The target was an anti-sigma factor antagonist from Planctomycetota, or possibly one domain of it. Its site was a largely hydrophobic surface formed by helices and adjoining loops, and the binder was a nanobody (VHH). All structures and changes in binding described here were computed, not measured.

Target sequence: MEQGQPRIEIEYGLDVTFATFTEEKILEEQQIKELQDALDAVIEKNENKKLILNFVNVKFMTSAVLGLLVRVHKKVIELGGKLQLSNLDSNLRRVFEITQLTKVFDIS

Starting nanobody, the initial lead: QLQLVESGGGLVQAGGSLRLSCTASGSAFIMGWFRQGPGKEREFVAVIDWDEDLRYYVDSVKGRFTISRDNAKNTLYLQMNSLKSEDTAVYYCAALGLYSLFQLYWGKGTRVTVSS

Predicted structure:
Amino acid sequence: MEQGQPRIEIEYGLDVTFATFTEEKILEEQQIKELQDALDAVIEKNENKKLILNFVNVKFMTSAVLGLLVRVHKKVIELGGKLQLSNLDSNLRRVFEITQLTKVFDIS
Amino acid sequence: QLQLVESGGGLVQAGGSLRLSCTASGSAFIMGWFRQGPGKEREFVAVIDWDEDLRYYVDSVKGRFTISRDNAKNTLYLQMNSLKSEDTAVYYCAALGLYSLFQLYWGKGTRVTVSS
Repeated sequence: MEQGQPRIEIEYGLDVTFATFTEEKILEEQQIKELQDALDAVIEKNENKKLILNFVNVKFMTSAVLGLLVRVHKKVIELGGKLQLSNLDSNLRRVFEITQLTKVFDIS
Repeated sequence: QLQLVESGGGLVQAGGSLRLSCTASGSAFIMGWFRQGPGKEREFVAVIDWDEDLRYYVDSVKGRFTISRDNAKNTLYLQMNSLKSEDTAVYYCAALGLYSLFQLYWGKGTRVTVSS
């Protein structure tokens, strides 16, 4: 029986938590559901600390991932934390810029 | 692939009004209007999300233009009031499809000419 890599790698710091997506492609509904469940658990543990979602490995995703990001953003804000998206591929970042999602999400 | 068809462009007097429509072939998460004036690059005009909670406008149209949508008809609108010659452009509809790749889909555009 083989286990795949975890879909997300977490590093808990003193004031900030880093969550790194491990997959190049985030295209499947089941994949997104599993990410949602993992991030919900991280958010509950993270409380009011900053959460950084690191997209360094991600090249392709569906727009359903945006729904995941909106959910995560709302939950983090409810706990008094901050959300940041980092290392977005240039093609993905451009979609955020063109659609004005940079006014909703903190992107670096 | 999400397909977008704009309508409602035309010739209008400065100070006048015009309403643009864009019909999508499927549900869209975010829809928006962009425009390209003569000799200029395409620029953002306005964007609206599915729930209509988020509406953003470029500063030059705030108070004059209103973006709206009818999700039952998969249709996006732009109400343009107090039109100025600077609003002369081809207006493009753009969208992020609800279950599509995270990329923008574009219509062919509709021409708006504002005469003085």

Numbering is sequential along each chain, not by an antibody scheme, and residues belong to the binder unless assigned to the target. Each edit was made on the current lead and compared with it.

## Trial 1

The edit was L to V at position 101, in CDR3, where leucine had only grazed target L27, M61, T62 and S63. By the model, the variant was less likely to bind, and it was dropped. It could not be placed reliably on the target, so contacts offered no explanation.

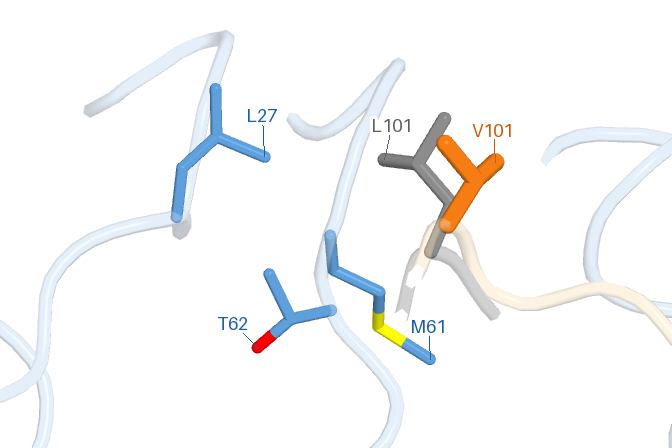
L to V at position 101 near target L27, M61 and T62, with the old side chain gray, the new one orange and target residues blue. Only one of the repeated predictions is pictured each time, with dashes for its possible hydrogen bonds; a bond that most other predictions lack is treated as absent in the text.

## Trial 2

In CDR1, F to Q at position 29 replaced a ring that rested on target L66. The model judged this design more likely to bind, and it became the current lead. Q29 lay against target S63, L66 and G67. Elsewhere, F44 reached target T99, L98 met target A64, and Y99 hydrogen-bonded to target E29. A slimmer, flexible side chain may have let the binder settle closer.

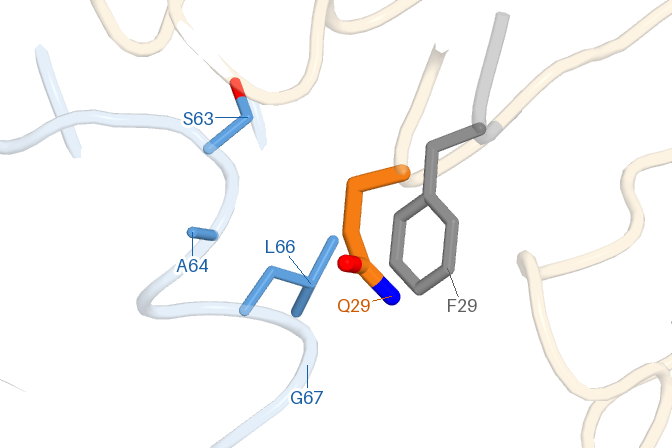
F to Q at position 29, with target S63, A64, L66 and G67.

## Trial 3

L to Y at position 96 altered a CDR3 residue that touched target V95. The result was far less likely to bind, by the model, and was discarded. No dependable arrangement of the complex emerged, though one possibility is that tyrosine was too bulky for the space.

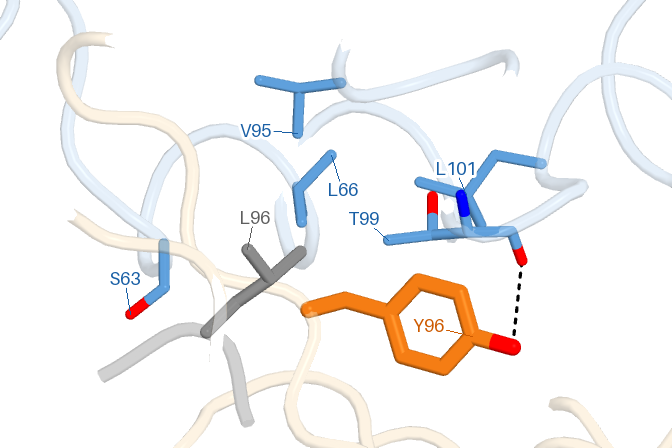
L to Y at position 96, with target S63, L66, V95, T99 and L101.

## Trial 4

L to D at position 96 put a charge in place of the same leucine beside target V95. Binding became less likely in the model, so leucine stayed. D96 left target V95 to touch and hydrogen-bond with target S63. I30 gained target L101, but L98 lost its backbone hydrogen bond to target A64. The new polar contact probably did not offset these losses and the cost of partly burying a charge.

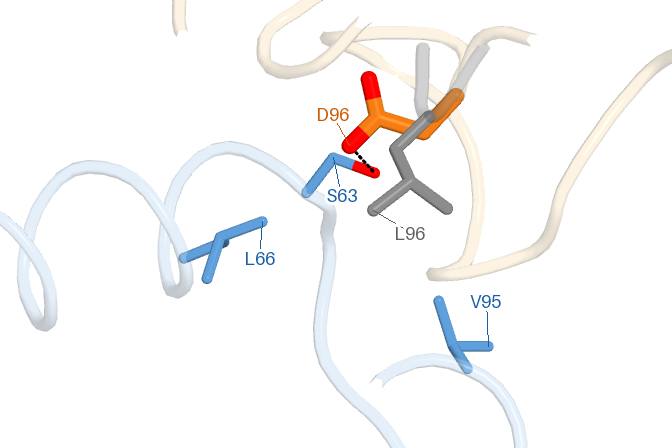
L to D at position 96, with target S63, L66 and V95.

## Trial 5

L to W at position 98 enlarged a CDR3 residue that lay against target A64 and shared a backbone hydrogen bond with it. The model rated the variant less likely to bind, and it was not kept. W98 preserved both interactions, while Q29 lost contact with target S63. The indole found no new partner and may have disturbed nearby packing.

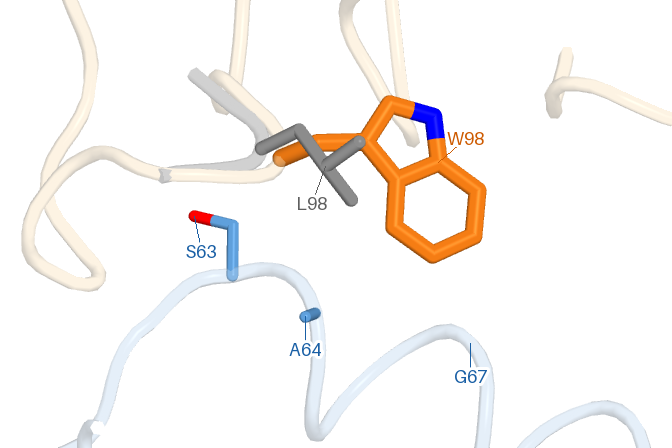
L to W at position 98, with target S63, A64 and G67.

## Trial 6

Q to H at position 103 changed a CDR3 residue that only brushed target S63 and V95. This design was far less likely to bind, by the model, and the current lead stood. H103 made no consistent target contact. Binder L101 gained target M61 and T62, and F102 gained target N91, but Q29, F34 and F44 lost target L66, I98 and T99, respectively. The binder appeared to have shifted, sacrificing packing along the helices.

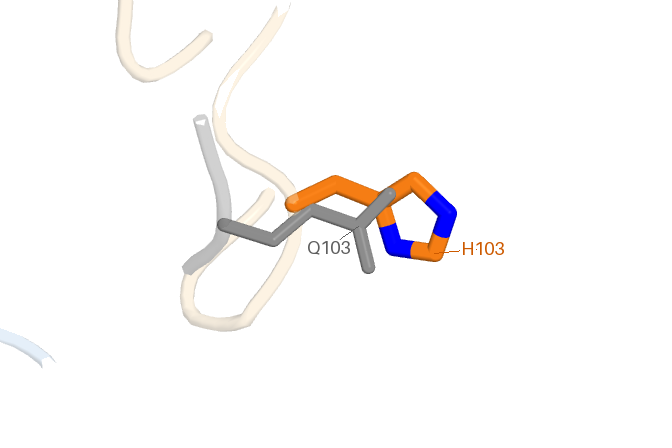
Q to H at position 103, with the old binder superimposed on the new pose and no target residue near enough to draw.

## Trial 7

F to L at position 102 removed a CDR3 ring nestled among target M61, S63, L66, L92, V95 and F96; the residue's backbone also hydrogen-bonded to that of target M61. The model found binding less likely, and phenylalanine was retained. L102 kept the bond but no longer reached target L92 or F96. D53 gained target K74, while L98 lost packing against target A64. Leucine probably underfilled the hydrophobic pocket.

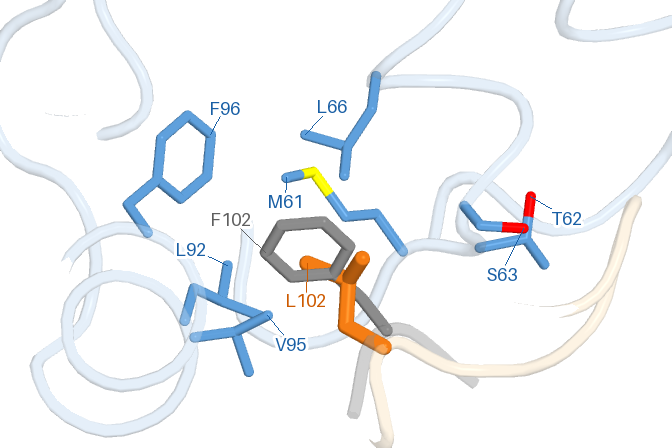
F to L at position 102, with target M61, T62, S63, L66, L92, V95 and F96.

## Trial 8

S to G at position 100 involved a CDR3 residue joined to target S63 by a hydrogen bond between backbones. By the model, the variant was less likely to bind, and it was set aside. G100 merely skimmed target T62 and S63. L98 lost its bond to target A64 and Y99 parted from target E29, although D53 gained target K74 and F102 gained target T62. Glycine's flexibility may have loosened the loop.

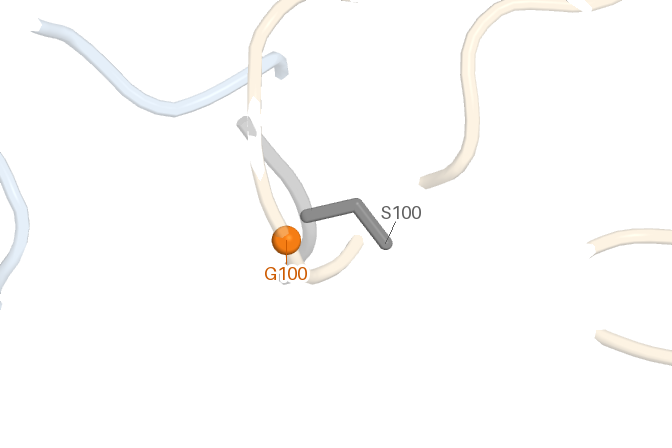
S to G at position 100, with no target residue close enough to show.

## Trial 9

In the CDR2 region, L to I at position 54 reshaped a side chain lying on target V70 and V104. The edit made binding more likely in the model and was carried forward alongside Q29. I54 kept target V104 and exchanged target V70 for target L101. Branching nearer the backbone may have fitted this hydrophobic patch better.

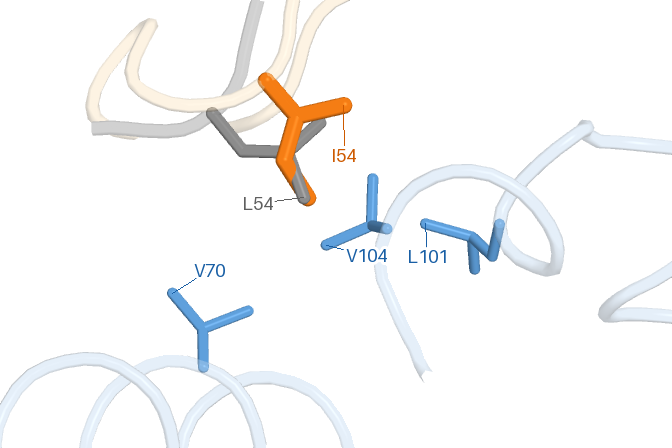
L to I at position 54, with target V70, L101 and V104.

## Trial 10

G to H at position 97 added a side chain where the CDR3 backbone hydrogen-bonded to target S63. The model rated the design far less likely to bind, and glycine stayed. The bond persisted, I54 gained target V70, and Y99 lost packing against target E29. These modest changes did not explain so large an effect; the loop may need a conformation that favors glycine.

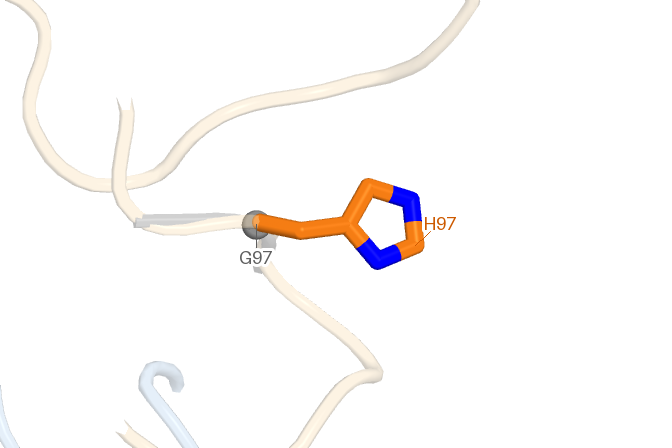
G to H at position 97, with no target residue within drawing range.

## Trial 11

I to L at position 30 moved the branch point of a CDR1 side chain that touched target L66. Far more likely to bind by the model, this variant became the current lead. L30 kept target L66 and extended to target T99 and L101. D53 gained target V70, while F102 lost target L66. Leucine's shape probably bridged the neighboring helices more fully.

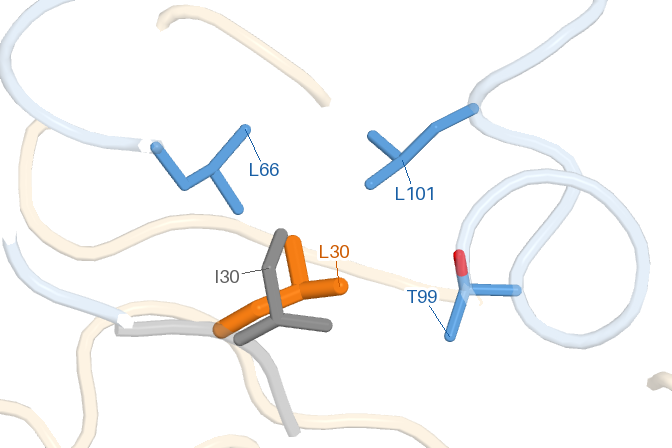
I to L at position 30, with target L66, T99 and L101.

## Trial 12

L to Y at position 30 replaced the leucine now spanning target L66, T99 and L101. In the model, binding became far less likely, so L30 remained. Y30 touched only target L101, while F44 lost target T99 and Y56 lost target Q100. The larger, more polar ring may have pushed the surfaces apart.

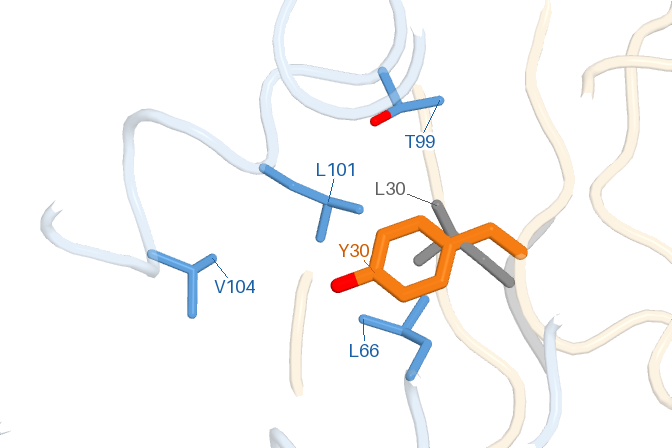
L to Y at position 30, with target L66, T99, L101 and V104.

## Trial 13

E to G at position 52 removed an acidic CDR2 side chain that had no persistent target contact. The variant was about as likely to bind as the current lead, by the model, and was not adopted. G52 also made no lasting contact, and D53 lost target V70. The position presumably contributed little to the interface.

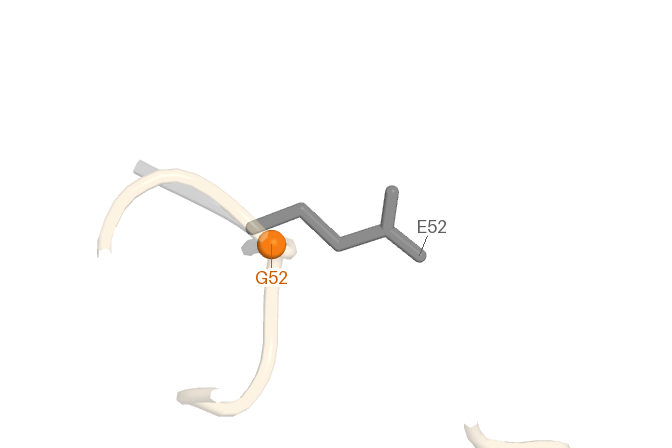
E to G at position 52, with no target residue near enough to appear.

## Trial 14

S to Y at position 100 introduced a large ring where serine's backbone bonded to that of target S63. The model judged the result far less likely to bind, and serine was kept. Y100 lacked that bond and only lightly touched target M61 and T62. L96 gained target S63, but L98 lost its bond to target A64. Since glycine broke the same bonds, serine probably supported the loop shape that aligned them.

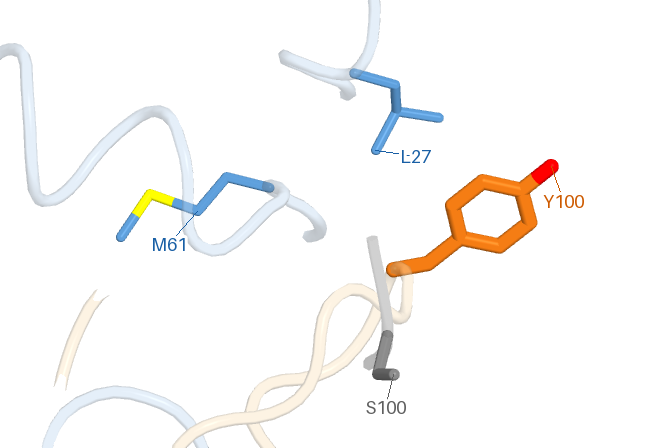
S to Y at position 100, with target L27 and M61 and the old binder superimposed on the new pose.

## Trial 15

F to I at position 102 replaced the ring lying among target M61, S63, L92, V95 and F96. By the model, this left the design far less likely to bind, and it was rejected. I102 kept the backbone bond to target M61 and gained target T62 but lost target F96. Q29 and L98 lost packing against target G67 and A64, respectively. As with leucine, a shorter aliphatic side chain seemed unable to fill the pocket.

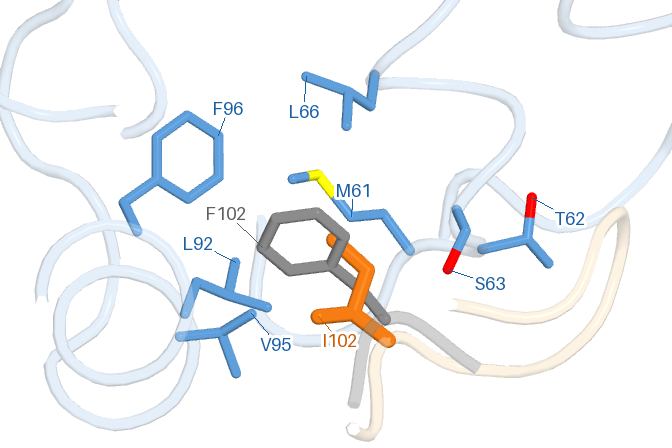
F to I at position 102, with target M61, T62, S63, L66, L92, V95 and F96.

## Trial 16

L to G at position 96 deleted the side chain resting on target V95. Binding was far less likely, by the model, and the current lead was unchanged. The variant's placement was too uncertain to assign contacts. Taken with tyrosine and aspartate, the result suggested a need for a medium-sized hydrophobic residue here.

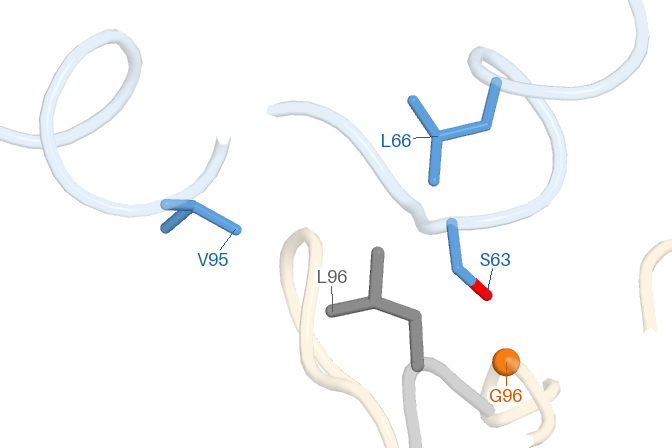
L to G at position 96, with target S63, L66 and V95.

## The final design and the target's preferences

The best design combined F to Q at position 29, I to L at position 30 and L to I at position 54. By the model, it was far more likely to bind than the starting nanobody, and its interface was predicted with confidence.

Final sequence: QLQLVESGGGLVQAGGSLRLSCTASGSAQLMGWFRQGPGKEREFVAVIDWDEDIRYYVDSVKGRFTISRDNAKNTLYLQMNSLKSEDTAVYYCAALGLYSLFQLYWGKGTRVTVSS

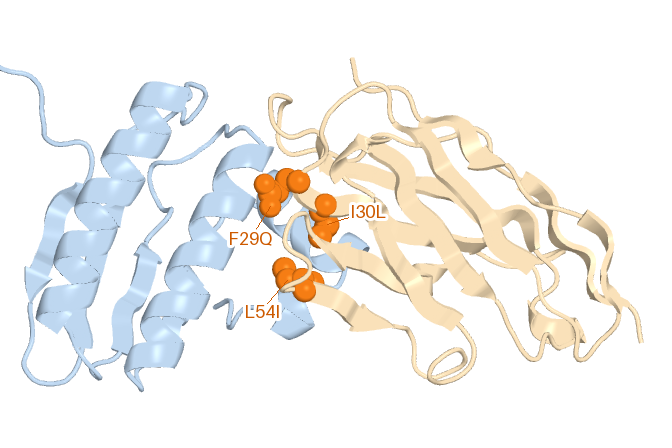
The whole final complex, with the target pale blue, the binder pale orange and side chains differing from the start as orange spheres.

The predictions favored a CDR3 whose backbone hydrogen-bonded to the target: G97 and S100 to target S63, L98 to target A64, and F102 to target M61. They preferred glycine at 97, small polar serine at 100, an aromatic ring at 102 reaching target F96, and leucine at 96 against target V95.

Across the helices, they favored flexible glutamine at 29 and aliphatic residues of particular shape: leucine at 30 between target L66, T99 and L101, and isoleucine at 54 on target V70, L101 and V104. F34, F44 and L104 covered target I98 to Q100. D53 formed a salt bridge with target K74, and Y56 and Y99 hydrogen-bonded to target K103 and E29, respectively, although these supporting positions were never edited.

The predictions disfavored bulky rings at 30, 96, 97, 98 and 100, glycine at 96 or 100, aspartate at 96, and smaller aliphatic residues at 102. They also disfavored valine at 101 and histidine at 103, so even lightly contacting CDR3 positions could not be assumed free to change.